Editing a minibinder against molybdenum cofactor cytidylyltransferase

The target was molybdenum cofactor cytidylyltransferase from Lentimicrobium, or possibly one domain of it.

Target sequence: MGMGGHVSCVILAAGNSGRMGCHKALLQFDESRTFIQQLTGVYHLAGAGQIIVVCSPALALQLNESADFFGCPVELVINSNPEAGRFYSLKSGLERVTEGNCCFFQNVDNPFTCVELLDLLQKSFRGDGCLIPVCCGRPGHPVLLGREMIRKILEDREQHSRIDDFLKASGPEYVAVPFKGIPANINTPEEYLKFFGRDSQKENSCIHPPG

Starting binder sequence: MDYEPDFKSSPEVRELAQGIARHGLDENKKIVNFRGYVIEDGEIKKVRATFEKRGDKFVLTDLKV

A model of the two together, with the target as the first chain:
Amino acid sequence: MGMGGHVSCVILAAGNSGRMGCHKALLQFDESRTFIQQLTGVYHLAGAGQIIVVCSPALALQLNESADFFGCPVELVINSNPEAGRFYSLKSGLERVTEGNCCFFQNVDNPFTCVELLDLLQKSFRGDGCLIPVCCGRPGHPVLLGREMIRKILEDREQHSRIDDFLKASGPEYVAVPFKGIPANINTPEEYLKFFGRDSQKENSCIHPPG
Amino acid sequence: MDYEPDFKSSPEVRELAQGIARHGLDENKKIVNFRGYVIEDGEIKKVRATFEKRGDKFVLTDLKV
Repeated sequence: MGMGGHVSCVILAAGNSGRMGCHKALLQFDESRTFIQQLTGVYHLAGAGQIIVVCSPALALQLNESADFFGCPVELVINSNPEAGRFYSLKSGLERVTEGNCCFFQNVDNPFTCVELLDLLQKSFRGDGCLIPVCCGRPGHPVLLGREMIRKILEDREQHSRIDDFLKASGPEYVAVPFKGIPANINTPEEYLKFFGRDSQKENSCIHPPG
Repeated sequence: MDYEPDFKSSPEVRELAQGIARHGLDENKKIVNFRGYVIEDGEIKKVRATFEKRGDKFVLTDLKV
């Protein structure tokens, strides 16, 4: 079961610490895991052939402070170009993907991925374009990219391409899934508290707001 | 870009159509066709839909499951 090593994952974690004031990758998901540990762990359990994290130099330094920070093999790609934006970060990660593999594209600011969702997306996917999950009337992450889509992204020579515009122009496919975390996009302390509650995060009622 | 959901379709198909409307519709086109999937009773089902621009909004004009 699982991806069988033929599907890779690129997790984008090179964004600004801006409105959050800290690295979103290092926010606590639960008592024992940060967002990035949650995401990489799920992709590992799902059988991803590569787990690639695109990060800033500052984040990479912090991740390297602990030899066993990840409980699974993870490749770090350092994006040191602050002007490049998320499309460049995605492209940098995709350059590491094994030729011929499909790839999940995941923002670190959405930590709500699970093996069941990844399984469903793989089963729904034809392999040559991209597949976007939808829940609550909203699209979200992860996005599954096929071989041809990866090639097109890598060959794109526009300096200021935006991921959403690129995907929209490609004629993507969509799948409605019952995972309310799909459209999550946590960028501020207020948004974090909406999903994770108080400072201690000991009361689960704060994690499940009404829809 | 808004659309008026007036189809009597399953919750899954309505969720799909709304998500597509928020992401996939090109305001510069008068007709947009798409493919998607829903999961009903544990089965993946293909959906094909057509949106037409009428005034400032898109209307779902054809839907096949």

All structures and binding outcomes here were predicted by computer, and none was measured in an experiment.

The first variant changed the binder's loop residue glutamate 4 to valine. The starting binder had no reliable placement on the target, so its contacts were unknown. There was reason to expect that the edit made binding neither stronger nor weaker. Val4 found no consistent partner, and the starting binder remained the parent sequence.

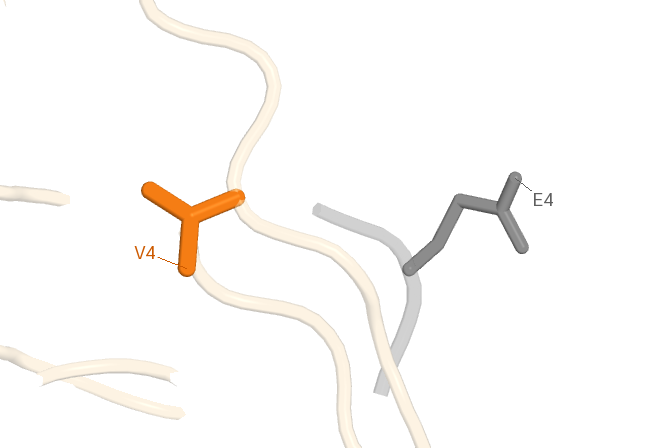
Glutamate 4 to valine, with the old binder overlaid on the new pose, the old side chain gray and the new one orange; target residues, blue in other close-ups, are too distant to appear. Only one of the repeated predictions is pictured each time, with dashes for its possible hydrogen bonds; the text goes by what most predictions agree on, which may be fewer bonds.

Next came glycine 19 to phenylalanine, in the binder's helix. Carrying this edit, the binder was predicted to be about unchanged in binding relative to the parent sequence. Its placement stayed uncertain, and the edit was dropped.

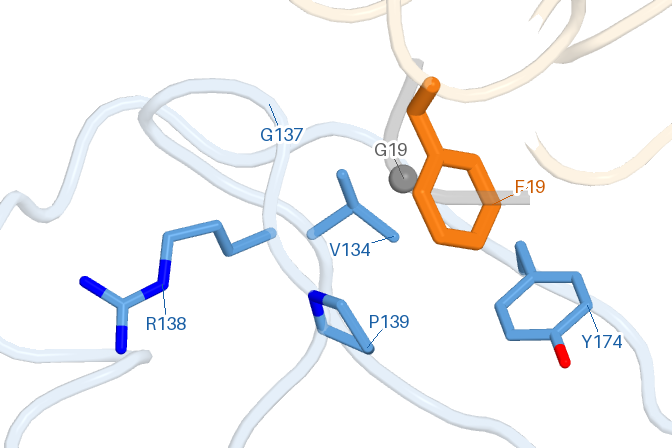
Glycine 19 to phenylalanine, with target Val134, Gly137, Arg138, Pro139 and Tyr174.

Isoleucine 20 to tryptophan, in the same helix, was computed to be unfavorable for binding. Neither version had dependable contacts to explain why.

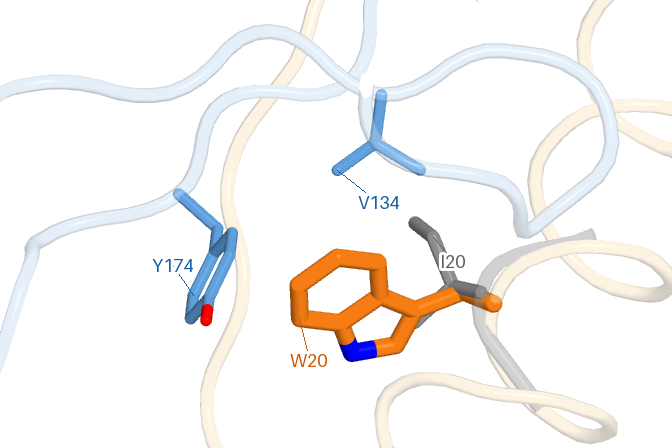
Isoleucine 20 to tryptophan, overlaid in the new pose, with target Val134 and Tyr174.

One variant combined arginine 22 to glutamine in the helix, aspartate 26 to asparagine in a loop, tyrosine 37 to proline in the first strand and isoleucine 44 to asparagine in the second. Relative to the parent sequence, predicted binding deteriorated. Proline often disrupts strands, but no clear pose emerged and no single edit could be blamed.

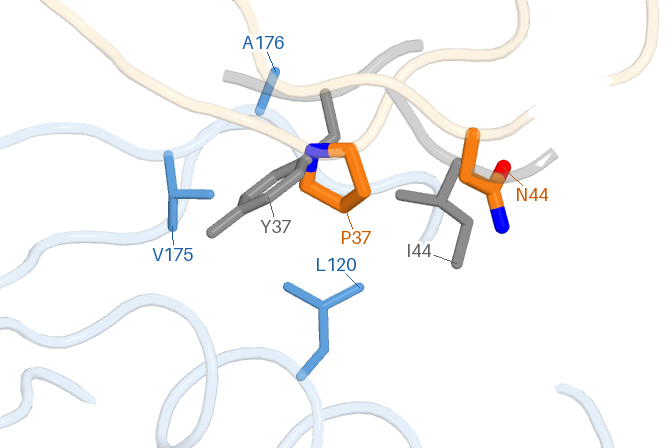
Tyrosine 37 to proline and isoleucine 44 to asparagine, overlaid in the new pose, with target Leu120, Val175 and Ala176.

With arginine 22 to glutamate, a charge reversal in the helix, modelled affinity probably stayed level with the parent sequence. Glu22 only grazed target Gly137 and Pro139, and was not kept.

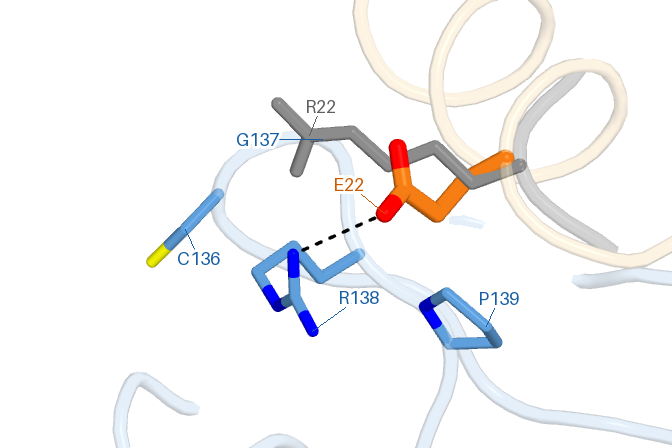
Arginine 22 to glutamate, with target Cys136, Gly137, Arg138 and Pro139.

Histidine 23 to serine and glycine 24 to asparagine, in the helix, came with arginine 54 to aspartate and aspartate 62 to serine, in the second and third strands. If tested, this variant would be expected to come out behind the parent sequence. Its position on the target was unresolved, leaving the cause open.

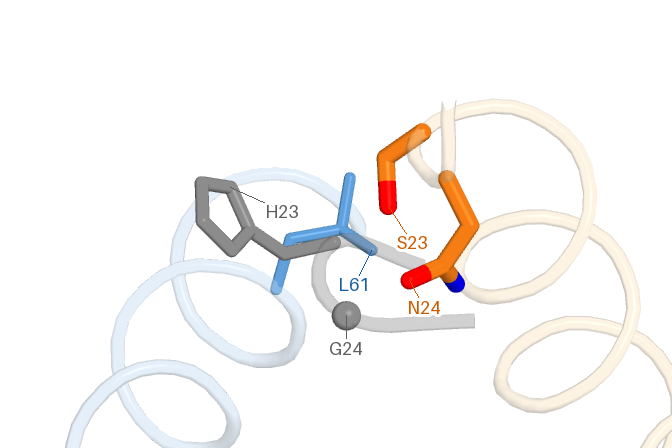
Histidine 23 to serine and glycine 24 to asparagine, overlaid in the new pose, with target Leu61.

Valine 32 to glutamine placed a polar side chain in the first strand. There was reason to expect that it made binding far stronger, and this variant became the parent sequence. The binder now had a defined pose, its first strand pairing backbone to backbone with target Tyr174 and Ala176. Gln32 itself made no lasting target contact, so its effect was presumably indirect, perhaps through the binder's fold.

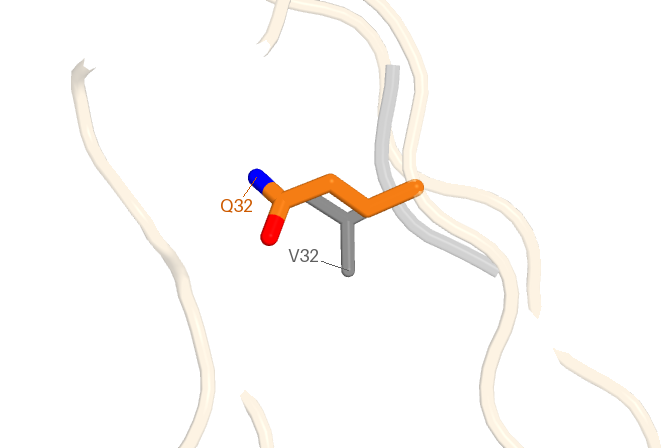
Valine 32 to glutamine, with no target residue near enough to draw.

The next variant joined glycine 24 to glutamate, arginine 35 to histidine, tyrosine 37 to aspartate and lysine 46 to aspartate. Binder Arg35 and Tyr37 had supplied the strand pairing, with Tyr37 also resting against target Leu131, Glu173 and Val175. Gly24 had brushed target Lys168 and Tyr174, and Lys46, in the second strand, lay near target Arg126. Carrying these edits, the binder was predicted to be greatly impaired in binding. The defined pose disappeared. Asp37 may have repelled target Glu173, though its effect was not isolated.

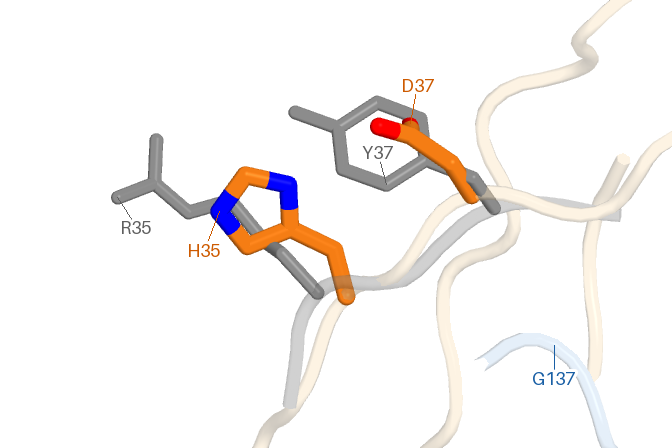
Tyrosine 37 to aspartate and arginine 35 to histidine, overlaid in the new pose, with target Gly137.

Histidine 23 to phenylalanine replaced a helix residue that lay against target Pro139 and Tyr174 and hydrogen-bonded to the latter. The edit was modelled as unfavorable for binding. Phe23 additionally reached target Ile132, Asp164, Leu167 and Lys168, but made no hydrogen bond, and binder Ile44 lost contact with target Ser124. Broader packing apparently could not compensate for a ring without a polar group.

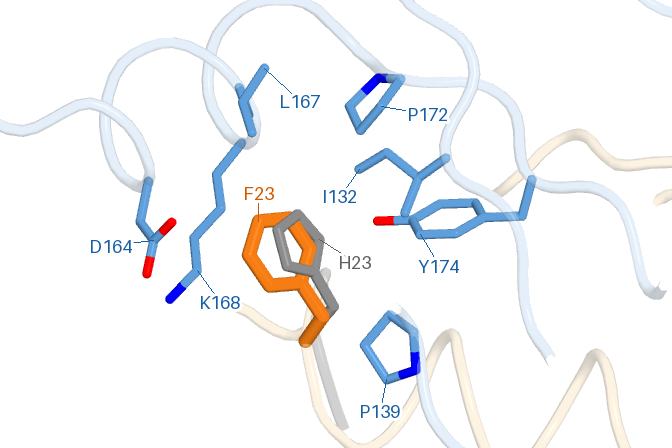
Histidine 23 to phenylalanine, with target Ile132, Pro139, Asp164, Leu167, Lys168 and Tyr174.

Arginine 14 to alanine, histidine 23 to serine, glycine 24 to serine and leucine 25 to phenylalanine altered the helix and following loop. Apart from His23, these residues had touched the target lightly or not at all. The variant's predicted affinity sank far below that of the parent sequence. Ser23 still hydrogen-bonded to target Tyr174 but no longer packed against Pro139, Ser24 met target Lys168, and binder Gly19 lost its backbone bond to target Gly137. Losing the ring was one plausible contributor.

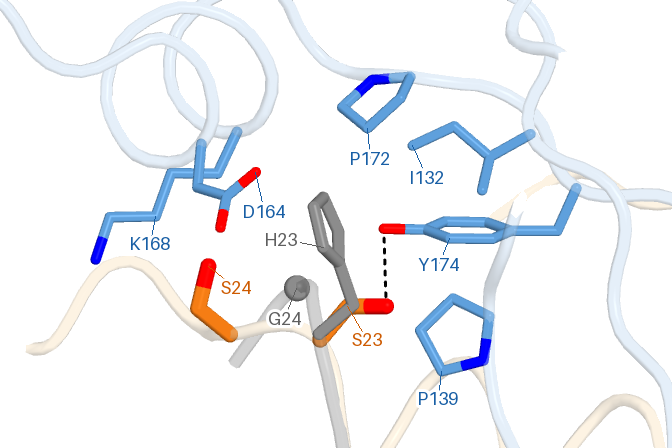
Histidine 23 to serine and glycine 24 to serine, with target Pro139, Lys168 and Tyr174.

Another variant combined lysine 8 to asparagine in a loop, glutamate 12 to valine in the helix, and tyrosine 37 to lysine and valine 38 to isoleucine in the first strand. Of the old residues, only Tyr37 had substantial contacts, including a hydrogen bond to target Glu173. If tested, the variant would be expected to come out ahead, and all four edits entered the parent sequence. Lys37 preserved the strand pairing, formed a salt bridge with target Glu173 and hydrogen-bonded to the backbone of target Ser124. Asn8 had no steady partner, while Val12 and Ile38 only skimmed target Ala176. The charge pairing may have helped, but the gain belonged to the set.

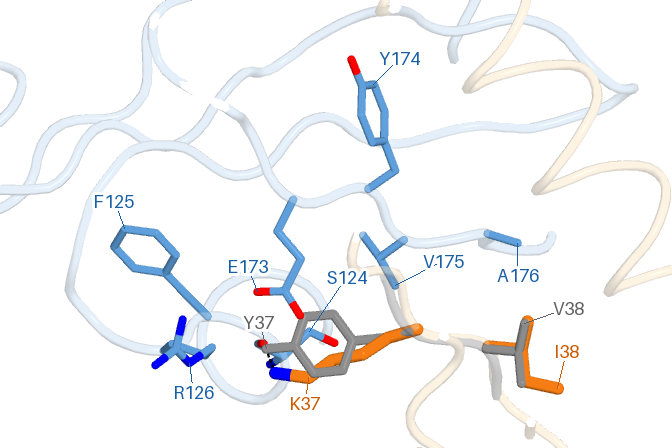
Tyrosine 37 to lysine and valine 38 to isoleucine, with target Ser124, Glu173, Val175 and Ala176.

Lysine 37 to arginine kept a positive charge beside target Glu173 and Ser124. Relative to the parent sequence, computed binding deteriorated. Arg37 retained lysine's interactions but also pressed against target Arg126, suggesting that its larger charged group brought repulsion.

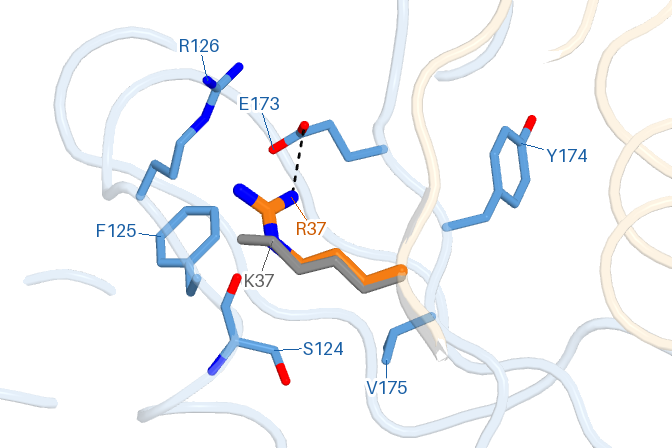
Lysine 37 to arginine, with target Ser124, Arg126 and Glu173.

Leucine 16 to valine, leucine 25 to valine, arginine 35 to tryptophan and isoleucine 38 to valine were tried together. Leu16, in the helix, had covered target Tyr174, Val175 and Ala176, and the Leu25 backbone had bonded to target Lys168. Arg35 had paired with target Tyr174, while Ile38 made only glancing contact. There was reason to expect far weaker binding. No reliable pose survived, possibly because shortening Leu16 or enlarging Arg35 disturbed the fit along the target strand.

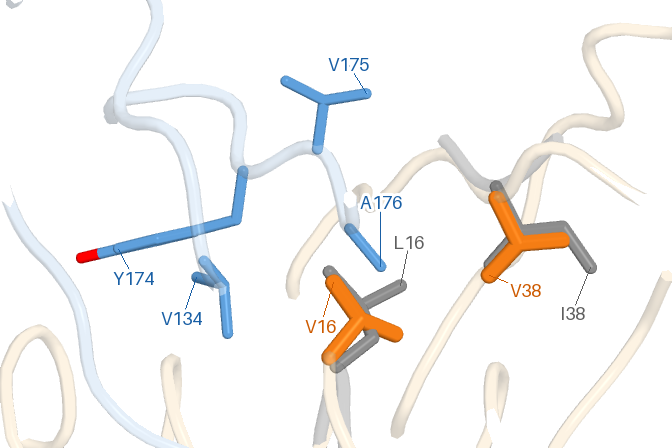
Leucine 16 to valine and isoleucine 38 to valine, with target Val134, Tyr174, Val175 and Ala176.

Proline 5 to isoleucine changed a loop residue with no regular target partner. Carrying it, the binder was improved in predicted binding, and the edit joined the parent sequence. Ile5 had no such partner either, so its contacts did not explain the gain.

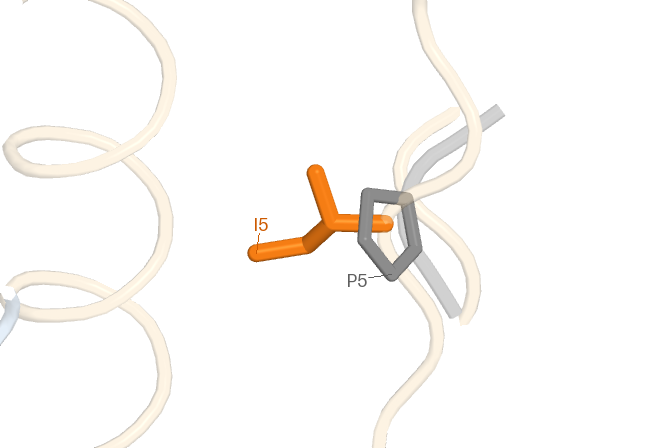
Proline 5 to isoleucine, with no target residue within drawing distance.

Valine 12 to serine, glycine 19 to valine, histidine 23 to serine and lysine 37 to tyrosine followed. Val12 had been peripheral, Gly19 had bonded to target Gly137, and Lys37 had held the salt bridge. His23 by now nestled among target Ile132, Pro139, Asp164, Leu167, Lys168 and Tyr174. The combination was predicted to be strongly unfavorable for binding. Val19 leaned on the target loop without the backbone bond, Ser23 made only faint contact, and the salt bridge was gone. Binder Glu15 gained contacts while Leu16 and Gln18 lost some, suggesting that the helix had shifted.

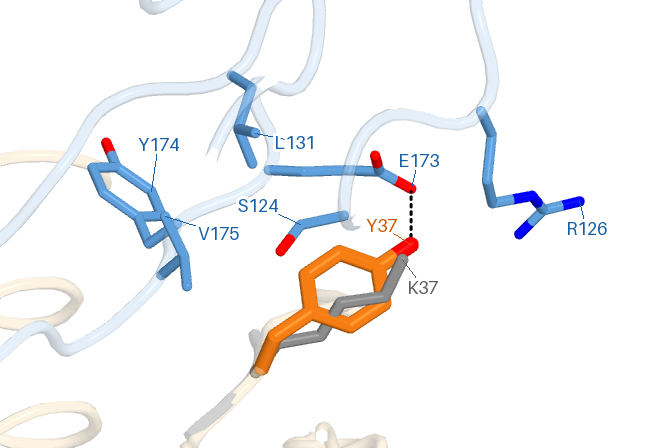
Lysine 37 to tyrosine, with target Ser124, Leu131, Glu173 and Val175.

Asparagine 8 to lysine and serine 9 to leucine, in a loop, accompanied valine 12 to isoleucine and alanine 17 to leucine, in the helix. Only Val12 had reached the target, at Ala176. Relative to the parent sequence, modelled binding persisted about unchanged, and the edits were set aside. Ile12 sat more firmly against target Ala176 while binder Arg22 lost contact with target Arg138, changes that may have offset each other.

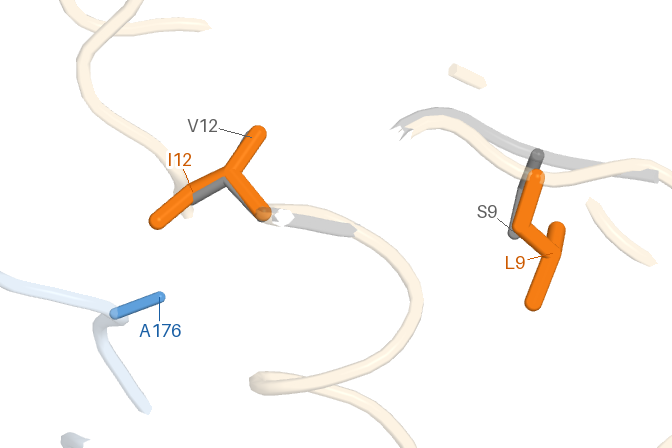
Valine 12 to isoleucine and serine 9 to leucine, with target Ala176.

Histidine 23 to tryptophan enlarged the ring beside target Pro139 and Tyr174. This variant's computed affinity probably stayed level with the parent sequence, so histidine was retained. Trp23 touched the same residues, trading the hydrogen bond to target Tyr174 for one to Asp164 and a backbone bond to Lys168. Binder Gly24 and Leu25 lost their backbone bonds to the target. Together with the phenylalanine result, this suggested a preference for a ring able to hydrogen-bond.

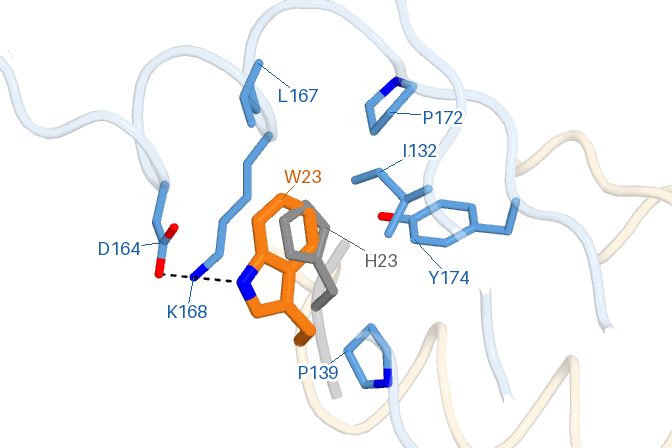
Histidine 23 to tryptophan, with target Ile132, Pro139, Asp164, Leu167, Lys168 and Tyr174.

Leucine 16 to aspartate put a charge where leucine had rested on target Tyr174, Val175 and Ala176. If tested, it would be expected to come out far behind the parent sequence. The binder lost its defined placement, probably because a carboxylate was costly to bury against this largely nonpolar patch.

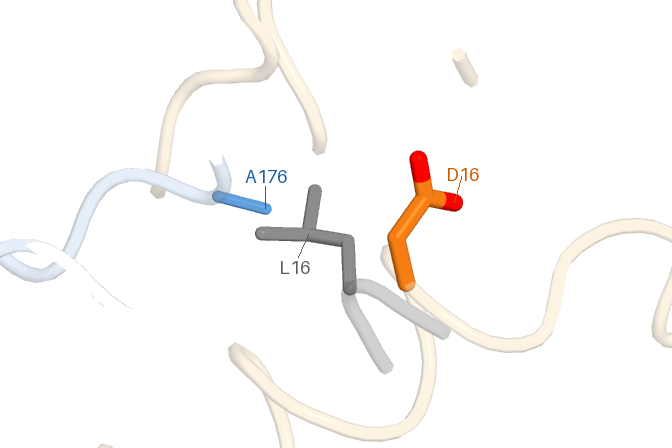
Leucine 16 to aspartate, overlaid in the new pose, with target Ala176.

The best design, predicted to bind far better than the start, carried proline 5 to isoleucine, lysine 8 to asparagine, glutamate 12 to valine, valine 32 to glutamine, tyrosine 37 to lysine and valine 38 to isoleucine.

Final binder sequence: MDYEIDFNSSPVVRELAQGIARHGLDENKKIQNFRGKIIEDGEIKKVRATFEKRGDKFVLTDLKV

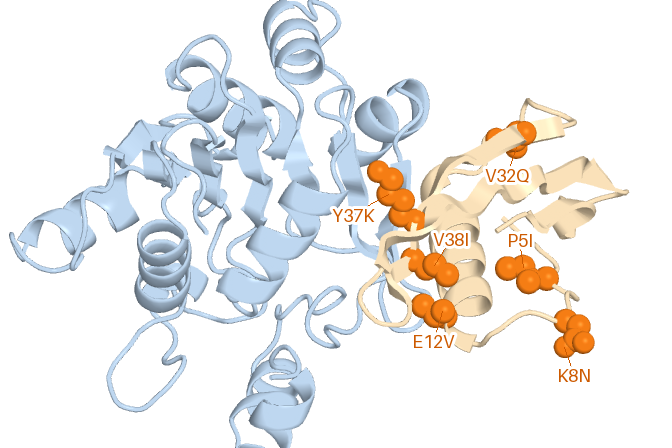
The final complex, with the target pale blue, the binder pale orange and side chains that differ from the start as orange spheres.

The predictions favored a binder that paired a strand, through positions 35 and 37, with the backbone of target Tyr174 and Ala176, and laid a helix alongside. In that helix they favored nonpolar leucine at 16 and a hydrogen-bonding ring, histidine or tryptophan, at 23. Glycine at 19 appeared to allow a close approach to target Gly137. At 37 they preferred lysine, which reached target Glu173 and Ser124 without crowding Arg126. Binder Ile20, Ile39 and Ile44 added packing against target Tyr174, Leu120 and Lys123 respectively, while Gln32 and Ile5 helped without steady contact. The predictions argued against aspartate at 16, phenylalanine at 23 and arginine at 37 and, less certainly because they came with other edits, against serine at 23 and proline or aspartate at 37.